A proline in the first turn of a helix, with aromatic side chains nearby, marked this site on the transcription elongation factor GreA from Paenibacillus. The binder was a three-helix, 68-residue minibinder. All structures and binding effects here came from computation, not measurement.

Target sequence: MSHSPLDSARMQLIHQLVYFDEERFHILDNYFANERTKKIGEQFVEDYTRTLESIIANFEEESLHSVALIGSRVQTLDEGFEDSYTIVFPHQADPDRNQISFLAPFGFQLLLASQDESRTIETPIGSSNVQVRQVKYVNMGEPYDKPRL

Starting binder: DSISEEEVLRMMRKVWRLDAYGEDYFRLWLFIVYADDEDEEEVERLRRERREFLRRRARERLEERRRR

Predicted starting complex, target first:
């Protein structure tokens, strides 16, 4: 709370490691229901947490903004149209502010993208090619609600 | 004066990207995208139903914008 923005970001990423350690099997069982998709979920958790560990261990502003994390804002280009989205935990989702859960399909598919990377986004109605124009961590990655008392 | 198909398709994309229906919707998306060949008929039905839902929501959002 009284930390610099960079210190607060690092602390959020550490909290995310704890979150995934505690919630791994809940996420896999509830969101990745069959054997094929469970492998996708397992690979995601492994890749994401390894990335978190690497960024936390060699913590620099460049590393923090190097890939899309939960708490990052991502600028996209798709068929000539630019938009911006913030990837957040489910309780922070807010369509009016373009805050999308990392467990919403679009948010999930943007995780770990780098600036200038193109990704094929799979939708129920087809695929689209989305270029990631910019990635910036904006301190929206706290997994736990703050006490309200 | 009528809403163009291009506008509808762009709004359908926006609606889908910002959808926050939770784990039930995430599981539906995974099923549609990663289904085996044995599920092809059901997947095609679900894709059509989802497209129709998104088109309806997109038209509603575009109509709401015009009233403003």
């Amino acid at each position: 709370m009284s930390h610099s923005p960079l210190d607060s970001a690092r602390m959020q990423l550490i909290h995310q490691l704890v979150y995934f350690d505690e919630e791994r099997f809940h996420i896999l069982d509830n969101y990745f229901a069959n054997e094929r998709t469970k492998k996708i979920g397992e690979q995601f958790v492994e890749d994401y947490t390894r990335t978190l560990e690497s960024i936390i261990a060699n913590f620099e502003e460049e590393s923090l903004h190097s890939v899309a994390l939960i708490g990052s804002r991502v600028q996209t280009l798709d068929e000539g149209f630019e938009d911006s989205y913030t990837i957040v935990f489910p309780h922070q989702a807010d369509p009016d502010r373009n805050q999308i859960s990392f467990l919403a399909p679009f948010g999930f598919q943007l995780l770990l993208a780098s600036q200038d990377e193109s990704r094929t986004i799979e939708t129920p109605i087809g695929s689209s090619n989305v270029q990631v124009r910019q990635v910036k961590y904006v301190n929206m990655g706290e997994p736990y609600d703050k006490p309200r008392l | 004066d009528s809403i163009s198909e291009e506008e509808v398709l762009r709004m359908m994309r926006k609606v889908w990207r910002l959808d926050a229906y939770g784990e039930d919707y995430f599981r539906l998306w995974l099923f549609i995208v990663y289904a085996d060949d044995e599920d092809e008929e059901e997947v095609e039905r679900l894709r059509r139903e989802r497209r129709e839902f998104l088109r309806r929501r997109a038209r509603e959002r575009l109509e709401e914008r015009r009233r403003r």

The binder's first helix lay against the target's strands, its second against Y31 and that proline, P105, and its third along the P124 loop. Each trial altered the best design so far, called the template. Changes always refer to binder residues.

Trial 1 was R17→I + Y21→Q + E23→K. R17 had paired with target D78 and touched Y85 and F106, loop residue Y21 had no steady partner, and E23 lay against target Y31. The predicted result was a gain in binding, and this became the template. I17 kept the aromatic contacts, Q21 hydrogen-bonded to the target backbone at Q99 and S101, and K23 added target N30. The new hydrogen bonds may have helped anchor the loop.

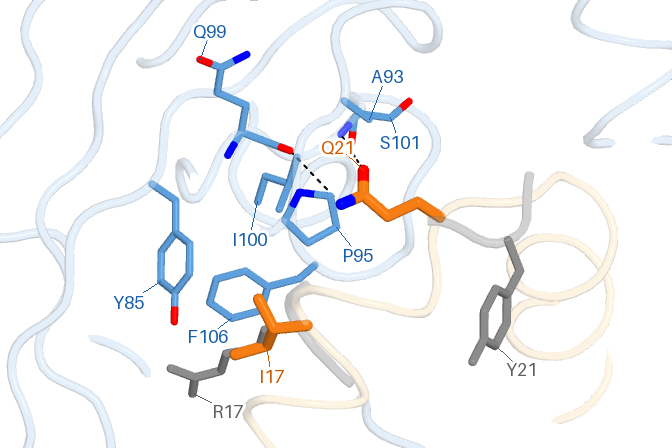
Y21→Q and R17→I near target Y85, Q99, S101 and F106, with old side chains gray, new ones orange and target residues blue. Dashes in these pictures mark polar contacts in a single prediction; the text counts only contacts that most of the models share.

Trial 2 was F26→N + Y34→G + R47→V. In the second helix, F26 had nestled among target Y31, F32, L103, A104, P105 and F108, and Y34 had touched I40. In the third, R47 had bonded to the target backbone at T123 and P124. Modelling made this a large setback. N26 kept only target Y31, G34 nothing and V47 only P124, so the lost packing and hydrogen bonds could both have mattered.

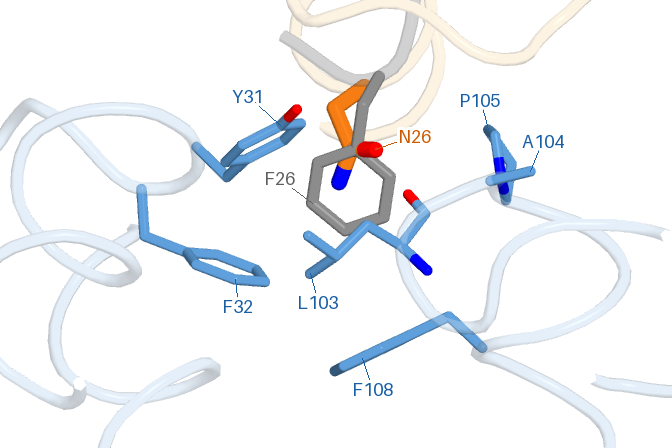
F26→N beside target Y31, F32, P105 and F108.

Trial 3 was L18→F + K23→L + F26→Y + Y34→Q. L18 had touched target Y85, P95 and N98, K23 target N30 and Y31, F26 its hydrophobic pocket and Y34 target I40. The variant was expected to fall far short of the template. F18 added target I100 and Q34 bonded to target R36, but L23 lost contact and Y26 kept only Y31 and P105. The pocket perhaps had no place for a hydroxyl.

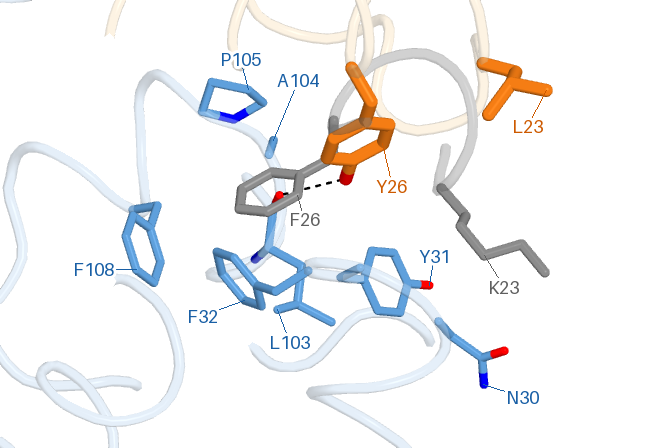
F26→Y and K23→L near target N30, Y31 and P105.

Trial 4 was A20→G + F26→I + R50→K + L54→M. A20 had grazed target A104 and P105, F26 had filled the pocket, R50 had touched target P124, and L54 was free. Computed binding showed a large loss. G20 and K50 behaved as before and M54 reached P124, but I26 retained only target Y31, L103 and F108. A branched side chain probably substituted poorly for a flat ring.

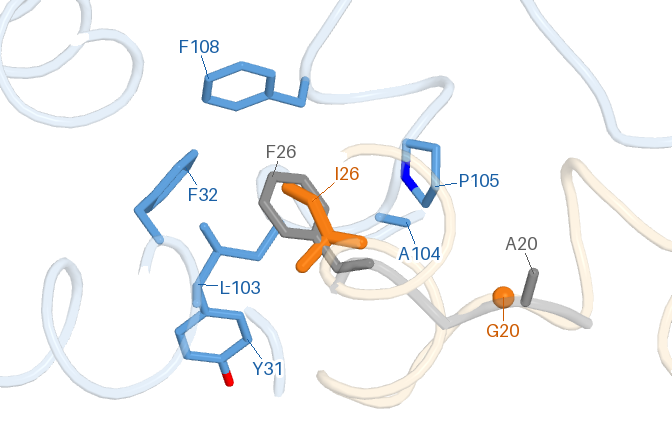
F26→I and A20→G near target Y31, L103 and F108.

Trial 5 was L18→F + D36→K + D39→Q. L18 had rested on target Y85, P95 and N98, loop residue D36 had paired with target R36, and D39 had no steady partner. This was predicted to be a major setback. F18 again reached target I100, while K36 and Q39 held nothing. Removing acids near an arginine may have been costly, although binder E38 took over the salt bridge.

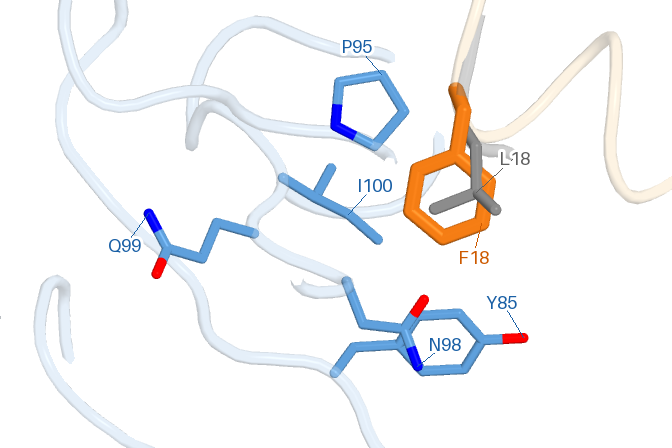
L18→F among target Y85, P95, N98 and I100.

Trial 6 was R13→E + F26→M + W29→R. R13 had engaged target D78 and S128, F26 the pocket, and W29 target P105, F108, Q109 and the E122 backbone. Expected binding fell far below the template's. No reliable binding position emerged, so new contacts were unknown. An acid facing D78 and the removal of aromatic rings were both plausible causes.

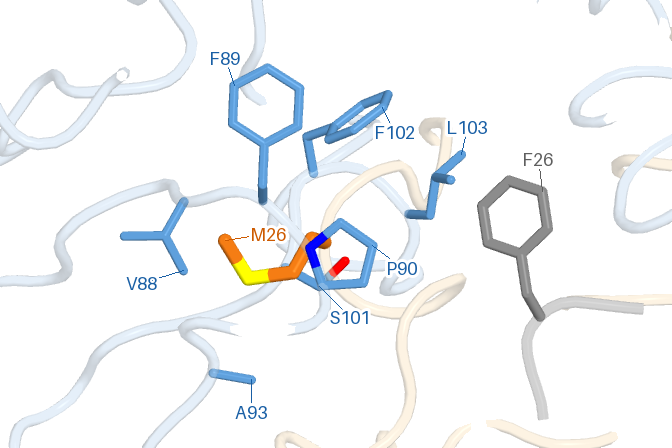
F26→M, laid onto the earlier design's pose, near target F89, F102 and L103.

Trial 7 was R13→K + W29→F + F53→Y + R68→Q. R13 had bonded to target D78 and S128, W29 had lain over target P105, F108 and Q109, and the other two had no steady partners. The prediction was a gain, making this the template. K13 kept those bonds and added target I125, F29 retained P105 and Q109, and Y53 and Q68 stayed free. Binder L9 and M12 also reached I125, suggesting a closer fit of the first helix.

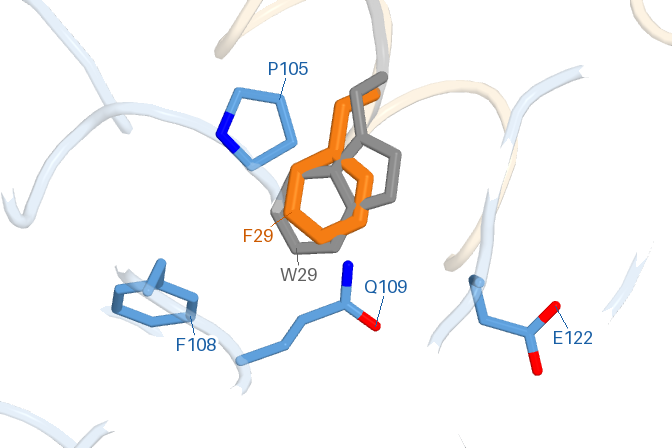
W29→F beside target P105, F108, Q109 and E122.

Trial 8 was W16→I + A20→V + R27→Y + L30→Q. W16 had spanned target P105, F106, T123 and P124, and L30 had touched target F32 and T37. A20 and R27 had only brushed the surface. This was likely a severe setback for predicted binding. The complex could not be modelled with confidence, perhaps because so much nonpolar packing was removed.

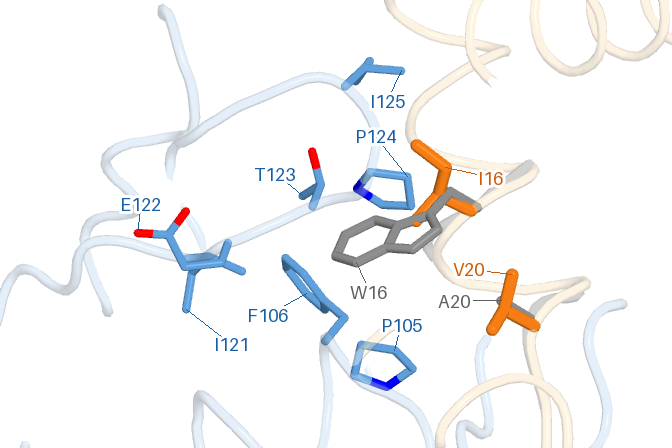
W16→I and A20→V near target P105, F106 and P124.

Trial 9 was K14→D + D19→L + F26→Y. K14 had paired with target D83, D19 had grazed target P95, and F26 had occupied the pocket. The variant was expected to bind far less well than the template. Again the placement was uncertain. Charge repulsion at D83 or the added hydroxyl could have been responsible.

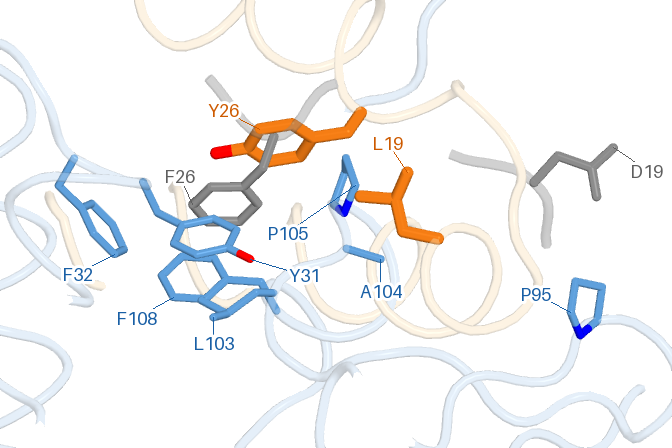
F26→Y and D19→L, laid onto the earlier design's pose, near target Y31, P95 and P105.

Trial 10 was Q21→F + K23→S + L30→Q + R51→M. Q21 had bonded to the target's S101 backbone and K23 to its N30, while L30 had touched target F32 and T37, and R51 target P124 and I125. The computed result was a large loss. M51 kept its contacts, but F21 and S23 made none and Q30 lost F32. Missing hydrogen bonds and reduced packing probably added up.

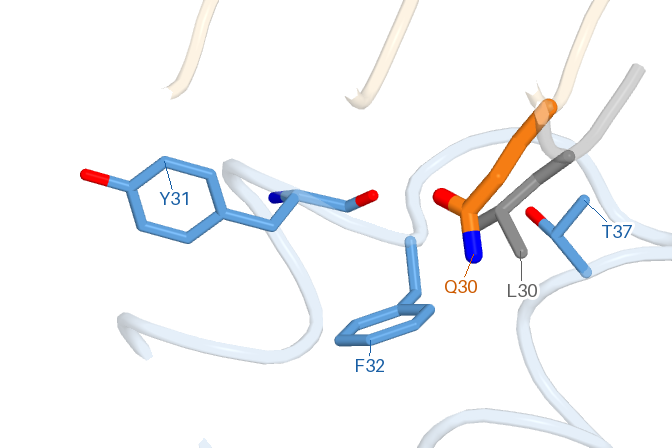
L30→Q beside target Y31, F32 and T37.

Trial 11 was L18→N + A20→V + R50→D. L18 had touched target Y85, P95 and N98, A20 had skimmed target A104 and P105, and R50 had met target P124. In the prediction this was a wash, and the template stayed. N18 kept P95 and hydrogen-bonded to N98, perhaps offsetting the loss of Y85. V20 was free, and D50 still met P124.

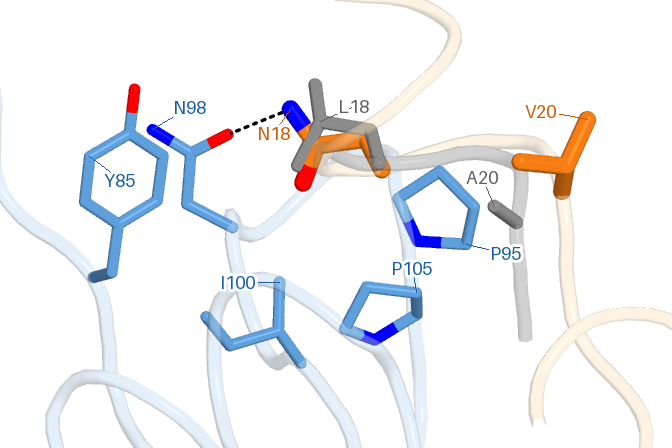
L18→N and A20→V near target Y85, P95, N98 and P105.

Trial 12 was L18→M + F26→A + F31→Y + R51→A. L18 had lain on target Y85, P95 and N98, F26 in the pocket and R51 on target P124 and I125, while F31 was free. Binding was expected to drop far below the template's. M18 kept its partners and binder Y31 reached target N34, but A26 held only target Y31 and A51 scarcely made contact. The alanines probably left gaps.

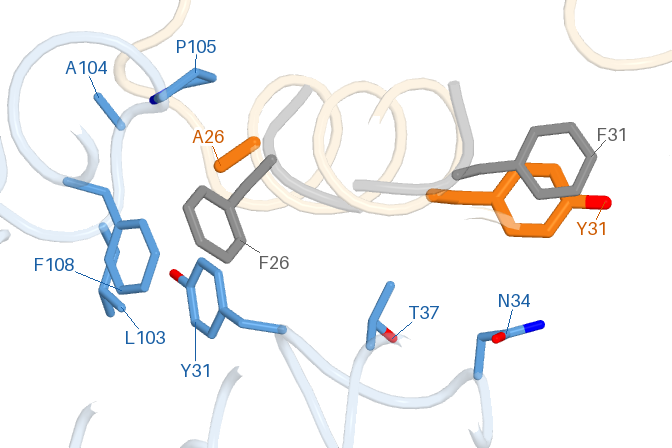
F26→A and F31→Y near target Y31, N34 and F108.

Trial 13 was A20→V + F26→Y + D36→N + R50→K. A20 had brushed target P105, F26 had filled the pocket, D36 had paired with target R36, and R50 had touched target P124. Modelled binding suffered a large loss. Only K50 kept a steady contact. An empty pocket and a missing salt bridge seemed the likeliest causes.

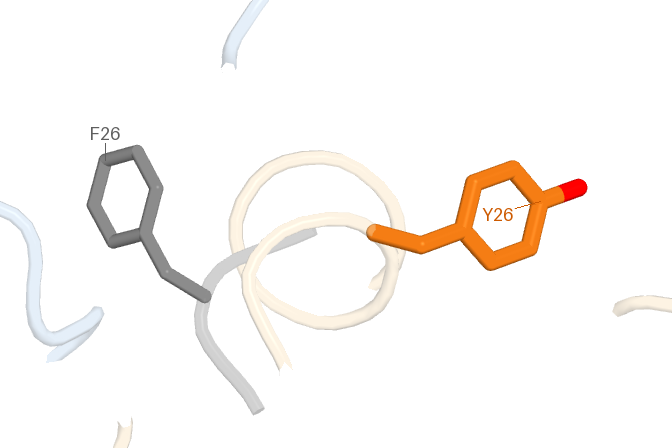
F26→Y, with the old binder laid onto the new pose and no target residue close enough to draw.

Trial 14 was I17→E + K23→Y + R27→Q. I17 had packed against target Y85 and F106, K23 had engaged target N30 and Y31, and R27 had grazed those two. The prediction was a setback. All three new residues formed hydrogen bonds, but E17 brought negative charge close to target D78, which may have outweighed them.

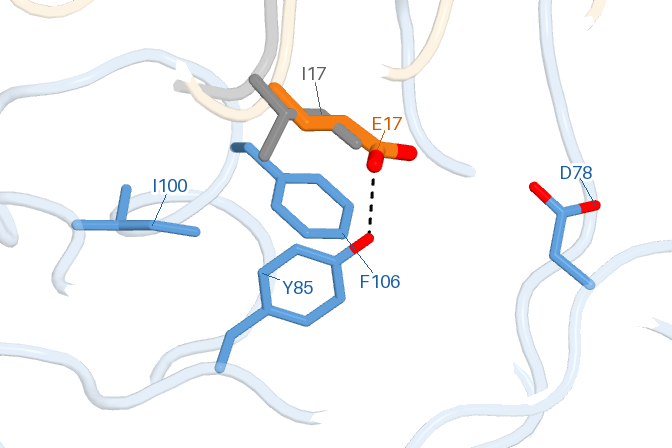
I17→E among target D78, Y85 and F106.

Trial 15 was R10→A + D36→F + R51→Y. R10 had touched target F81, D36 target R36, and R51 target P124 and I125. The variant was expected to fall short of the template. A10 and F36 lost contact, and Y51 kept only I125. Binder D37 picked up the salt bridge to R36, so lost packing may have mattered more.

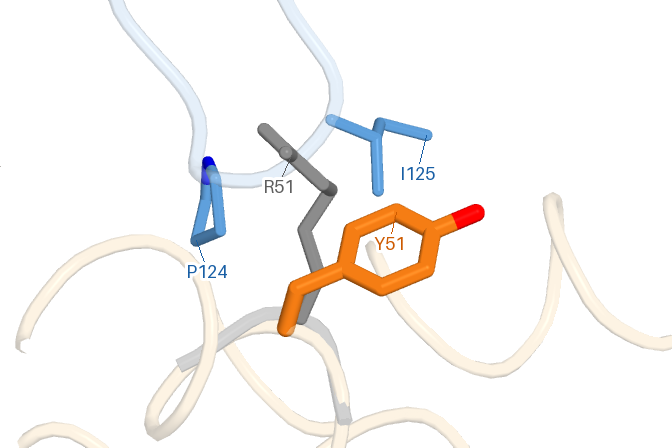
R51→Y beside target P124 and I125.

Trial 16 was I17→M + A20→V + R51→W + L54→M. I17 had touched target Y85 and F106, A20 had skimmed target P105, and R51 and L54 had lain along the target's P124 loop. The computed outcome was a large loss. M17 gave up Y85, W51 gave up P124, and V20 and M54 made only glancing contact. Binder Q21 also lost its bond to S101, so the fit apparently loosened in several places.

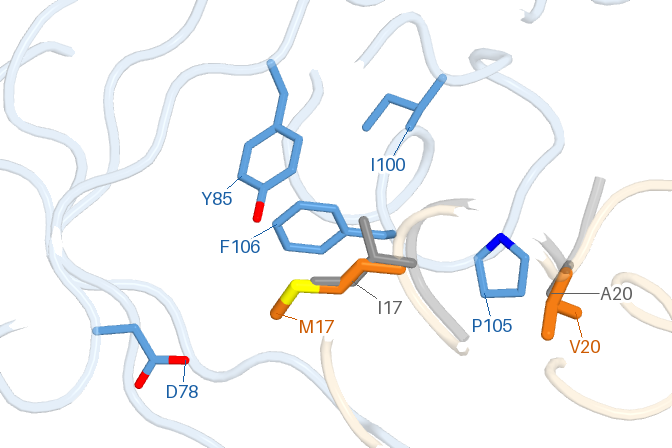
I17→M and A20→V near target Y85, P105 and F106.

Trial 17 was Q21→F + F31→A + Y34→W + R50→I. Q21 had bonded to the target's S101 backbone, F31 was free, Y34 had engaged target R36 and I40, and R50 target P124. This was a likely setback for modelled binding. F21 touched target A104, A31 stayed free, W34 kept only I40 and I50 kept P124. The phenyl ring presumably could not compensate for glutamine's hydrogen bonding.

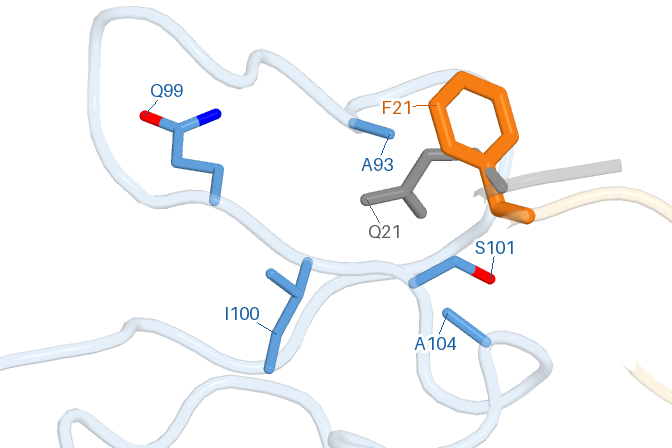
Q21→F near target Q99, S101 and A104.

Trial 18 was L9→R + A20→M + Y25→S + R50→Q. L9 had touched target I125 and R50 target P124, while A20 and Y25 had grazed target P105. The variant was expected to surpass the template, and replaced it. Q50 kept P124, and the others made only glancing contact. These contacts did not explain the gain, though binder Q21 regained its bond to the target's Q99 backbone.

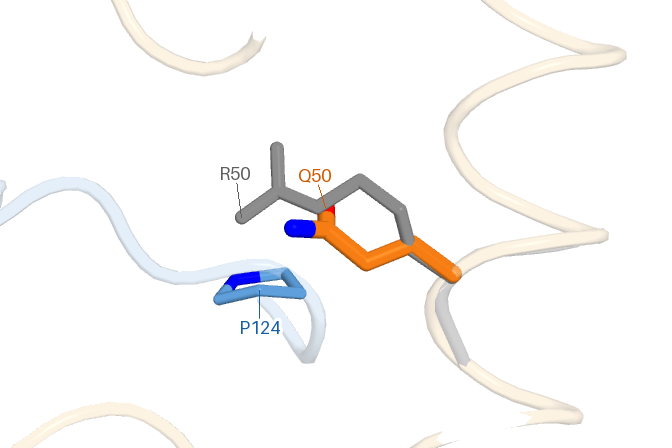
R50→Q beside target P124.

Trial 19 was I17→M + F26→K + Q50→Y. I17 had rested on target Y85 and F106, F26 in the pocket and Q50 on target P124. Predicted binding showed a large loss. The binder shifted, M17 lost Y85, Y50 kept P124 and K26 had no steady contact. A charged side chain was probably unsuited to the hydrophobic pocket.

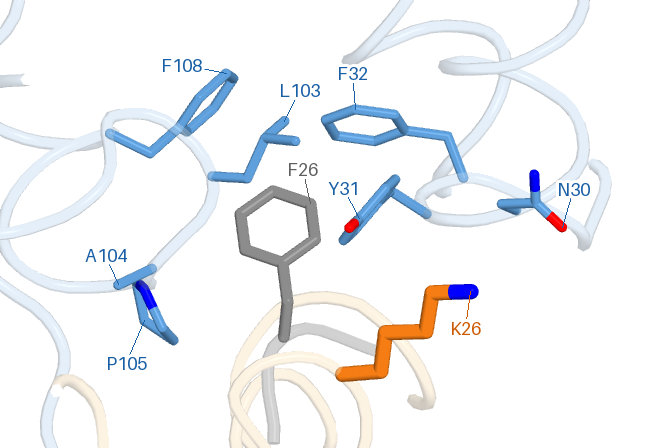
F26→K near target Y31, F32, P105 and F108.

The best design came from trial 18 and also carried the changes of trials 1 and 7. It was predicted to bind far better than the starting binder, with a confidently modelled interface.

Final binder: DSISEEEVRRMMKKVWILDMQGKDSFRLFLFIVYADDEDEEEVERLRREQREYLRRRARERLEERRRQ

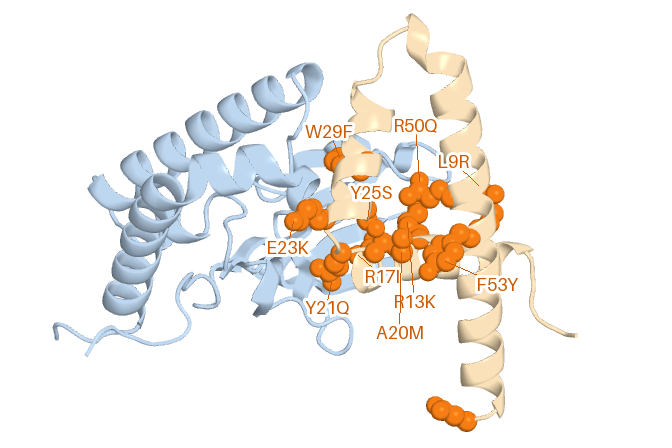
The final complex, with the target pale blue, the binder pale orange and side chains that differ from the start as orange spheres.

Because changes always came in groups, the lessons for single positions remained inferences. The predictions most consistently favored phenylalanine at binder position 26, in the pocket between target Y31 and P105, as every variant replacing it fared far worse, even with tyrosine. Around it they favored nonpolar packing from binder W16, I17 and L30 and an aromatic ring at 29. Toward the edges they favored binder Q21 for the target backbone, positive residues at 13 and 14 facing target D78 and D83, D36 facing target R36, and R51 along the P124 loop. Binder positions 18, 20 and 50 accepted some variation. The things to avoid were acids at 13, 14 or 17, phenylalanine at 21, and any smaller, branched or polar substitute for F26.